Nanobody mutations at the surface of a DUF5666 domain

How do you grip a surface made largely of exposed backbone, small hydrophobic side chains and flexible charged ones? That is the problem at this site on a DUF5666 domain-containing protein from Bacteroidota, where strands bearing valines sit beside loops rich in glycine, aspartate and lysine. Any polar group a binder covers gives up water and needs a partner in return.

The target sequence is: MKKYLILLVVALFFTAAKAFDKGEWTGFISDDKCGAKGNNKGHAACAKDCVKKGAKIVFVSGGKVYAIKDTKKAENFVGEEVTVSGSITDGVLEITKLVKKSE

The starting nanobody (VHH) is: QLQLQESGPGLVKPSETLSLTCTVSGGSSSLSGYYWSWIRQPPGKGLEWIGHILASVVTNYNPSLENRVTISVDTSKNQFSLKLSSVTAADTAVYYCARSVLGGADPGDFDYRGQGTLVTVSS

Computed backbone of the complex, before any changes:
């Protein structure tokens, strides 16, 4: 029993050092001009308009702003509150799954 | 407490490249989740926004400077840098690095700012 616990602890230490935080986050798909203000549906029209004019798509969650590695999964959800599954590394979100947050 | 410190040469010759580094330390000093900006103030003039970077991949530059400006990040050192090429005497200014959660150019939106470093462009 202790040998298995030691192996698990060692594995956890190694994974923590890589900043591979697989997880789930709720937030808004928005634009890089609004920043943290893009955290509500009241900004949706502004976010859509800014992205149409060339602003970059970002993810706003917890008062912070994350770049998105591949925006293809997010591009049809600008201005929407979503739950994303994936990883955040050095401020860049890689999306594996995205679901519009139900009300 | 978060601290931002500018570093780099204080004197740069005309036509050369101005290069500055901002070191972020203290508190929760991760660069993740924030815009990291460069601004400057020429003698006797107002603040001018140079540009910012988000997560090493999203950059926006002042259109008047964009052909000469590069902003980059080294996350392993908690640093971000400014390079301004082909400098003239008009580029003499106090240069500041700054942080924001907003993507605009308004200096009032910065929640932390460095103390500034004077760069003189002169023969």
């Amino acid at each position: 029993m202790k040998k298995y616990l030691i192996l698990l602890v060692v594995a956890l230490f190694f994974t923590a050092a890589k900043a591979f935080d697989k997880g789930e986050w709720t937030g808004f798909i928005s634009d890089d001009k609004c920043g943290a203000k893009g955290n509500n549906k009241g900004h949706a029209a502004c976010a859509k308009d800014c992205v149409k004019k060339g602003a970059k798509i970002v993810f706003v969650s917890g008062g912070k702003v994350y770049a998105i590695k591949d925006t293809k999964k997010a591009e049809n959800f600008v201005g929407e509150e979503v739950t994303v599954s994936g990883s955040i590394t050095d401020g860049v979100l890689e999306i594996t799954k995205l679901v519009k947050k139900s009300e | 407490q978060l601290q931002l410190q500018e570093s780099g040469p204080g004197l740069v010759k005309p036509s050369e490249t101005l290069s500055l580094t901002c070191t972020v330390s203290g508190g929760s000093s991760s660069l993740s989740g924030y815009y990291w900006s460069w601004i400057r103030q020429p003698p006797g003039k107002g603040l001018e926004w140079i540009g910012h970077i988000l997560a090493s991949v999203v950059t926006n530059y002042n259109p008047s400077l964009e052909n000469r400006v590069t902003i980059s990040v080294d996350t392993s050192k908690n640093q971000f840098s400014l390079k301004l090429s082909s400098v003239t005497a008009a580029d003499t200014a106090v240069y500041y690095c700054a942080r924001s959660v907003l993507g605009g150019a308004d200096p009032g939106d910065f929640d932390y700012r460095g103390q500034g470093t004077l760069v003189t462009v002169s023969s």

Residues are numbered sequentially along each chain, not by an antibody scheme. All structures and binding effects here are computed rather than measured, so they may be mistaken. Each candidate is made from, and compared with, the best design so far, which I call the working design.

For the L54I candidate, in CDR2, we'd expect weaker binding than the starting design's. Leu54 rests against target Val65, whereas isoleucine only grazes target Asp32, Val58, Val65 and Ala67. The two are equal in size, so branching closer to the backbone probably spoils the fit.

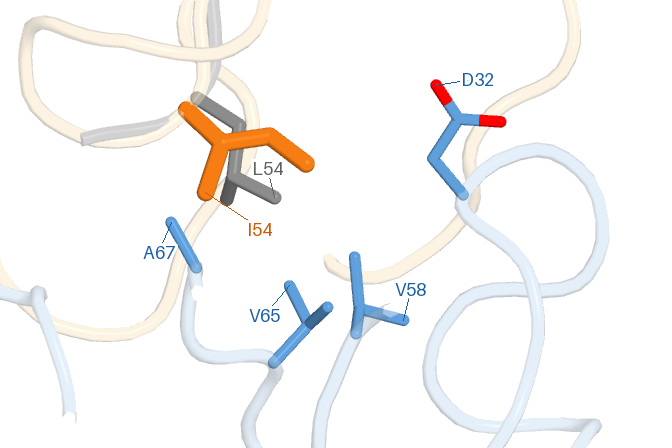
L54I near target Asp32, Val58, Val65 and Ala67, with the old side chain gray, the new one orange and target residues blue. In every panel, a dashed line is a polar contact in that particular model; the text goes by what most predictions agree on, which may be fewer bonds.

Relative to the working design, G33H in CDR1 is predicted to weaken the association greatly. Gly33 makes a backbone-to-backbone hydrogen bond with target Val65, and with histidine the binder cannot be placed reliably. Such a close approach may leave no room for a ring.

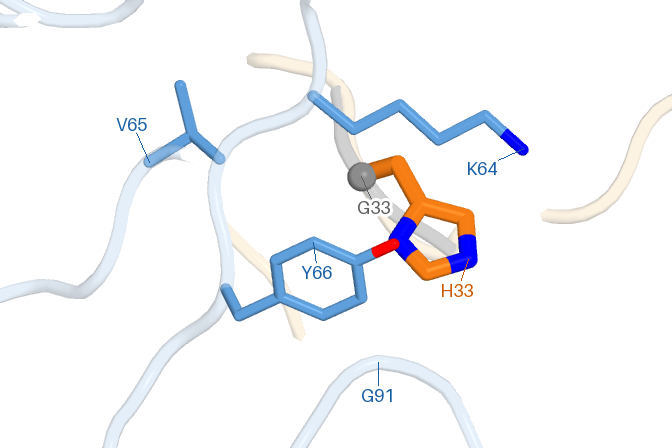
G33H with target Lys64, Val65, Tyr66 and Gly91.

Predicted affinity after Y34D, also in CDR1, is sharply reduced. Tyr34 lies against target Lys64, while the mutant has no dependable binding geometry. Aspartate might seem a natural partner for lysine, but it lacks the broad face a ring offers to lysine's hydrocarbon stem.

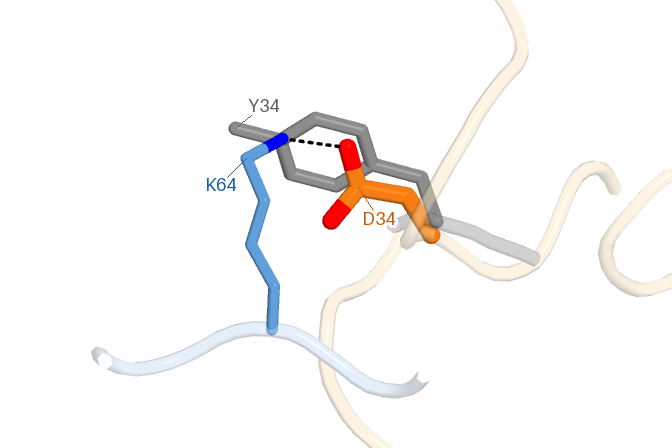
Y34D beside target Lys64.

The modelled complex bearing G33L is likely far looser than the working design's. A convincing arrangement no longer emerges, suggesting that leucine also obstructs the backbone pairing between glycine and target Val65.

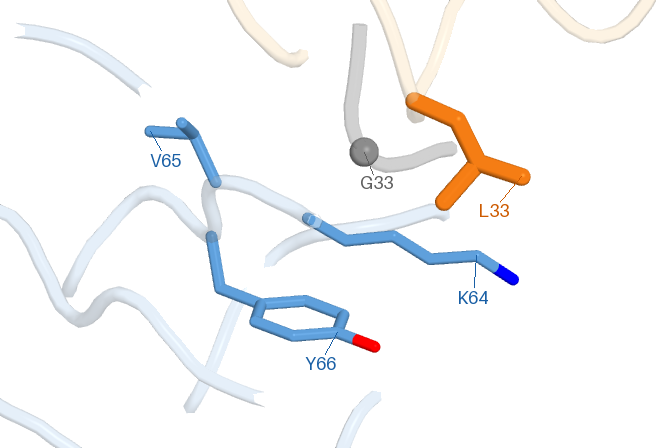
G33L with target Lys64, Val65 and Tyr66.

The computed effect of L102G, in CDR3, is favorable for binding. Leu102 leans on target Lys37, whereas glycine only brushes target Cys34 and Gly35, and binder Val58 also loses contact with target Asp32. These losses don't explain the gain, though glycine may let the loop settle with less strain. L102G joins the working design.

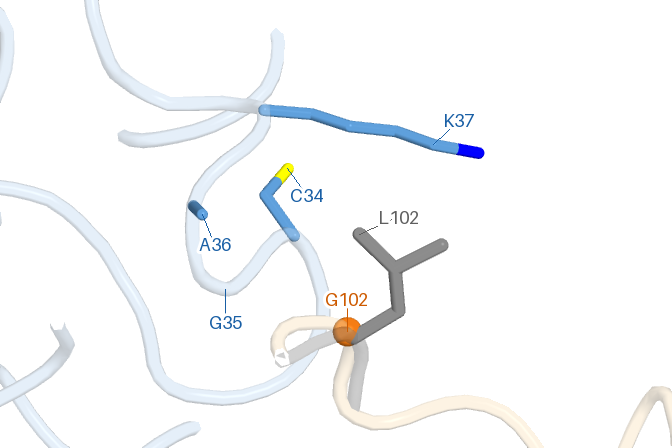
L102G with target Cys34, Gly35, Ala36 and Lys37.

With A55E in CDR2, the binder is predicted to underperform the working design badly. Ala55 sits against target Gly91, and the glutamate mutant has no trustworthy placement. Extra length is a plausible cause, perhaps compounded by repulsion from target Asp90.

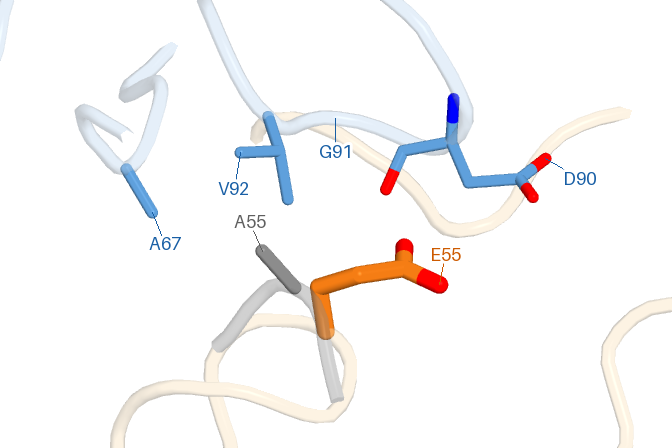
A55E with target Ala67, Asp90, Gly91 and Val92.

For G103S, in CDR3, we'd expect binding on par with the working design's. Glycine's backbone hydrogen bond to target Lys33 gives way to faint contact with target Asp32 and Lys33, while binder Val58 regains its contact with that aspartate. The changes may offset each other, and Gly103 stays.

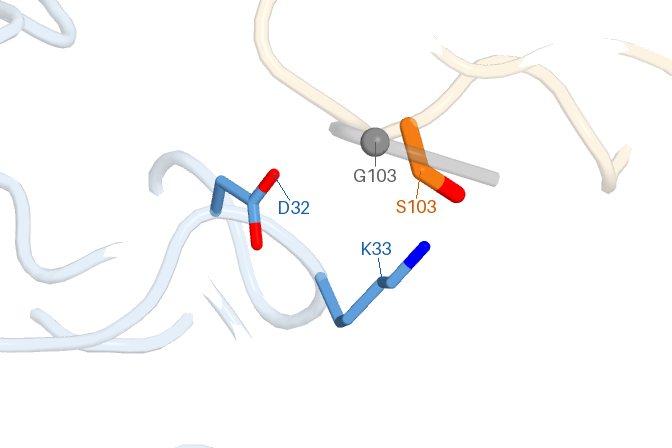
G103S beside target Asp32 and Lys33.

Compared with the working design, G33V greatly weakens the modelled association. Where glycine bonds to the backbone of target Val65, valine leaves the binder's position uncertain. Even this more compact side chain appears too big.

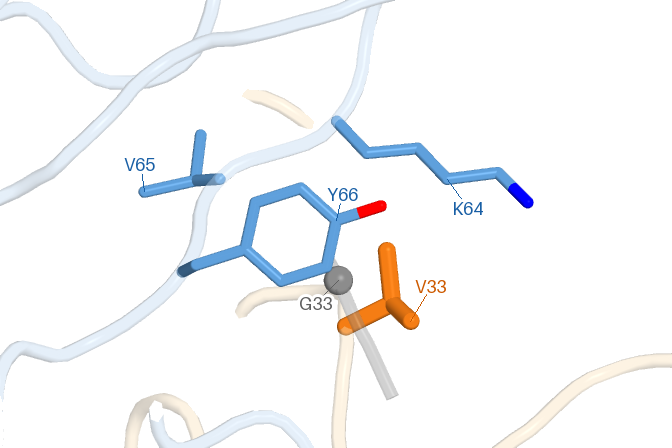
G33V with target Lys64, Val65 and Tyr66.

Expected affinity after L54I, now on the Gly102 background, is much reduced. Leucine's packing against target Val65 again dwindles to glancing contact, here with target Asp32 and Val65, supporting the idea that shape matters at this position.

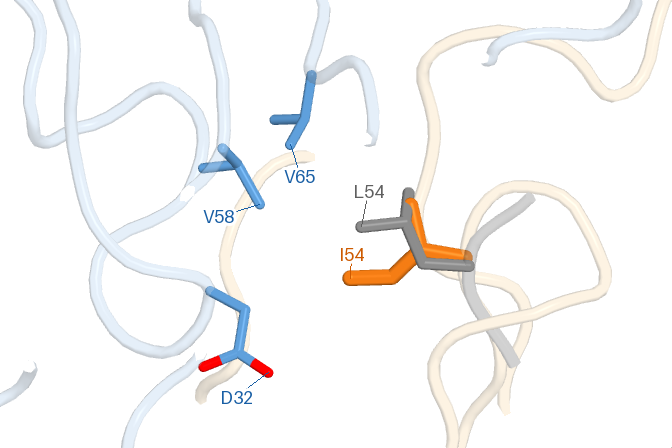
L54I with target Asp32, Val58 and Val65.

The complex carrying A55R is predicted to be far looser than the working design's. Alanine's fit against target Gly91 is replaced by no reliable binding mode. Since both charges fare poorly, bulk looks like the shared problem.

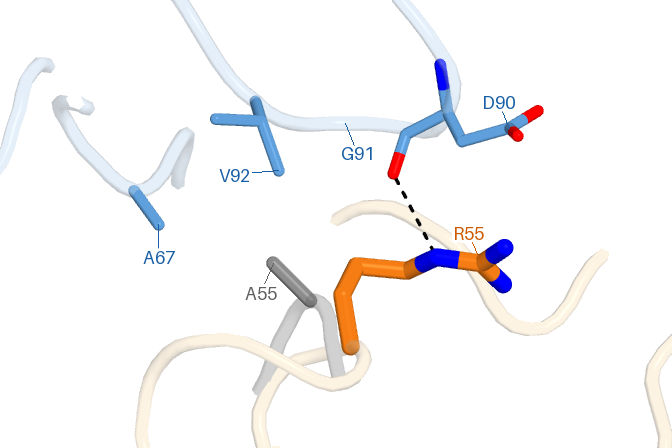
A55R with target Ala67, Asp90, Gly91 and Val92.

For A55L, the computed effect on binding is strongly unfavorable. Leucine reaches target Asp90 as well as Gly91, but binder Ser32 loses its hydrogen bond to that glycine's backbone. The larger side chain may wedge the surfaces apart even as it adds contact.

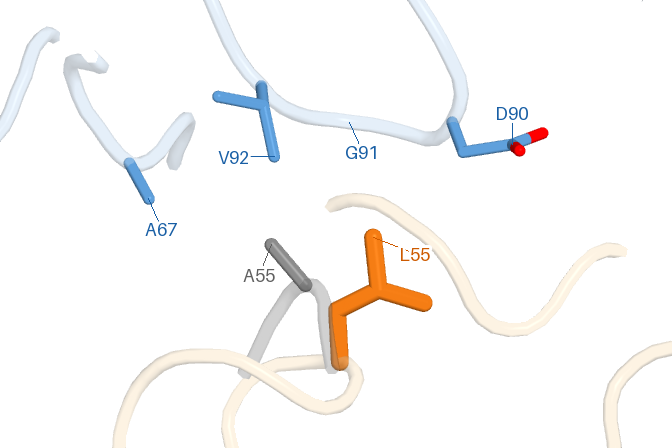
A55L with target Ala67, Asp90, Gly91 and Val92.

With A55G in place, the binder is expected to outperform the working design. Alanine's packing on target Gly91 becomes a light touch on target Asp90 and Gly91, so added contact is not the explanation. Removing the methyl may relieve crowding or ease the CDR2 turn, consistent with the three larger replacements. A55G is carried forward.

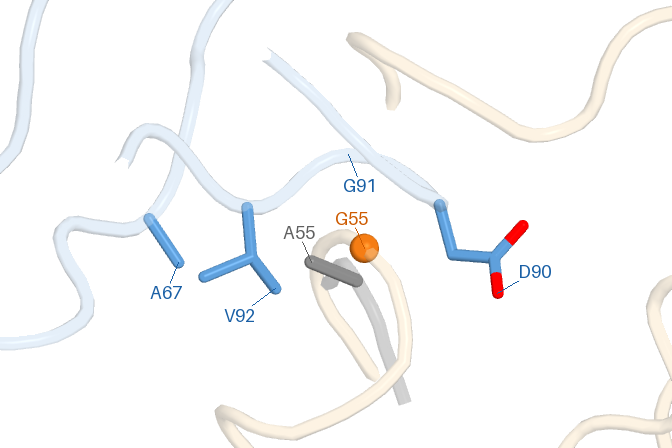
A55G with target Ala67, Asp90, Gly91 and Val92.

For the S32G candidate, in CDR1, we'd expect about the same binding as the working design's. Serine's hydrogen bond to the backbone of target Gly91 disappears, leaving marginal contact with target Lys64, Asp90 and Gly91. Water may replace that bond at little cost. Ser32 is retained.

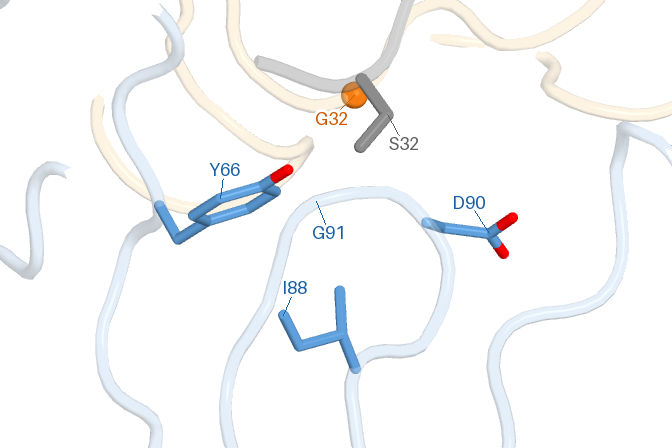
S32G with target Tyr66, Ile88, Asp90 and Gly91.

Relative to the working design, V101N in CDR3 leaves the predicted association essentially unaltered. Both residues pack against target Ala36 and form a backbone-to-backbone hydrogen bond with it, which probably explains why the side chain swap matters little. Val101 stays.

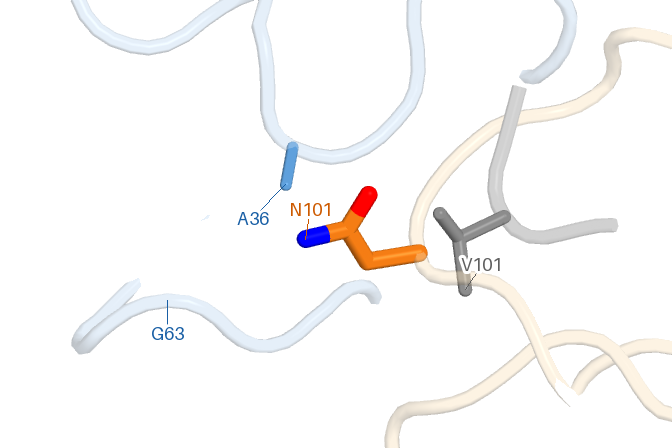
V101N with target Ala36 and Gly63.

Computed affinity after Y34L drops steeply. Leucine gives up tyrosine's contact with target Lys64 and only skims target Ala36 and Gly63. Elsewhere, binder Asn60 and Gly103 gain hydrogen bonds to target Lys56 and Asp32, respectively, and binder Asp109 forms a salt bridge with target Lys37. Meanwhile, binder Ser32, Val57 and Thr75 let go of target Gly91, Val92 and Asp90. Without the ring, the binder seems to shift, and the new polar contacts apparently cannot compensate.

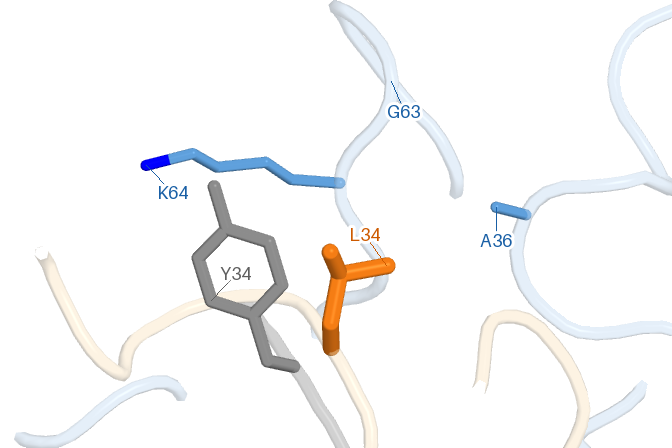
Y34L with target Ala36, Gly63 and Lys64.

The modelled complex with V58I in the binder's CDR2 is likely tighter than the working design's. Isoleucine keeps valine's contact with target Lys56 and also reaches target Ala67. Its extra carbon plausibly fills a small hydrophobic gap, and the mutation is kept.

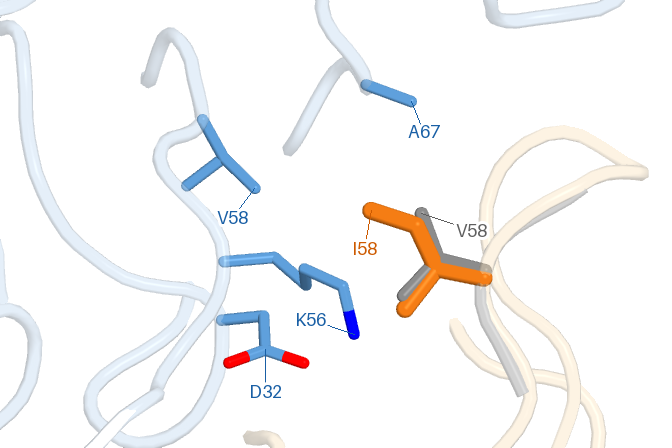
Binder V58I with target Asp32, Lys56, Val58 and Ala67.

With L54T, the binder is predicted to fall far short of the working design. Leucine packs against target Val65, but the threonine mutant cannot be positioned with confidence. Threonine branches early like isoleucine and is also shorter and more polar, so it probably suits this patch poorly.

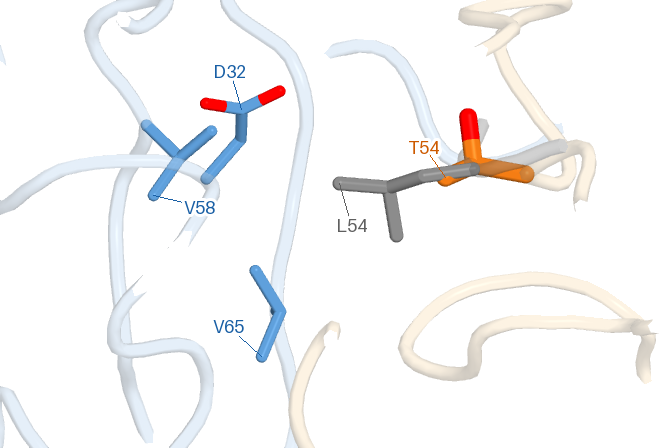
L54T laid onto the earlier design's pose, with target Asp32, Val58 and Val65.

The best design in the series combines A55G, V58I and L102G. It is predicted to bind far better than the start, and its interface is modelled with confidence.

Its sequence is: QLQLQESGPGLVKPSETLSLTCTVSGGSSSLSGYYWSWIRQPPGKGLEWIGHILGSVITNYNPSLENRVTISVDTSKNQFSLKLSSVTAADTAVYYCARSVGGGADPGDFDYRGQGTLVTVSS

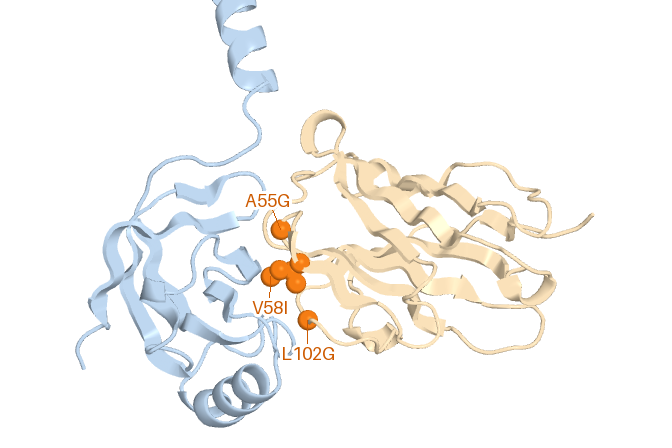
The whole final complex, with the target pale blue, the binder pale orange and side chains that differ from the start as orange spheres.

For this target, the predictions favor close backbone approach supported by a few well-shaped side chains. On the binder, that means Gly33 pairing with target Val65, Leu54 packing against the same valine, the Tyr34 ring lying on target Lys64, and Ile58 spanning target Lys56 and Ala67. Glycine is preferred at binder positions 55 and 102, although it makes little contact itself.

Around this core, binder Tyr35 and Asn60 hydrogen-bond to target Asp32, binder Ser56 and Thr75 engage target Asp90, and binder Val57 meets target Val92, though no mutation tests their importance. Binder positions 32, 101 and 103 each tolerate the one substitution tried. The predictions argue against adding bulk at binder positions 33 or 55, using β-branched residues at 54, or giving up the aromatic ring at 34, even for a complementary charge.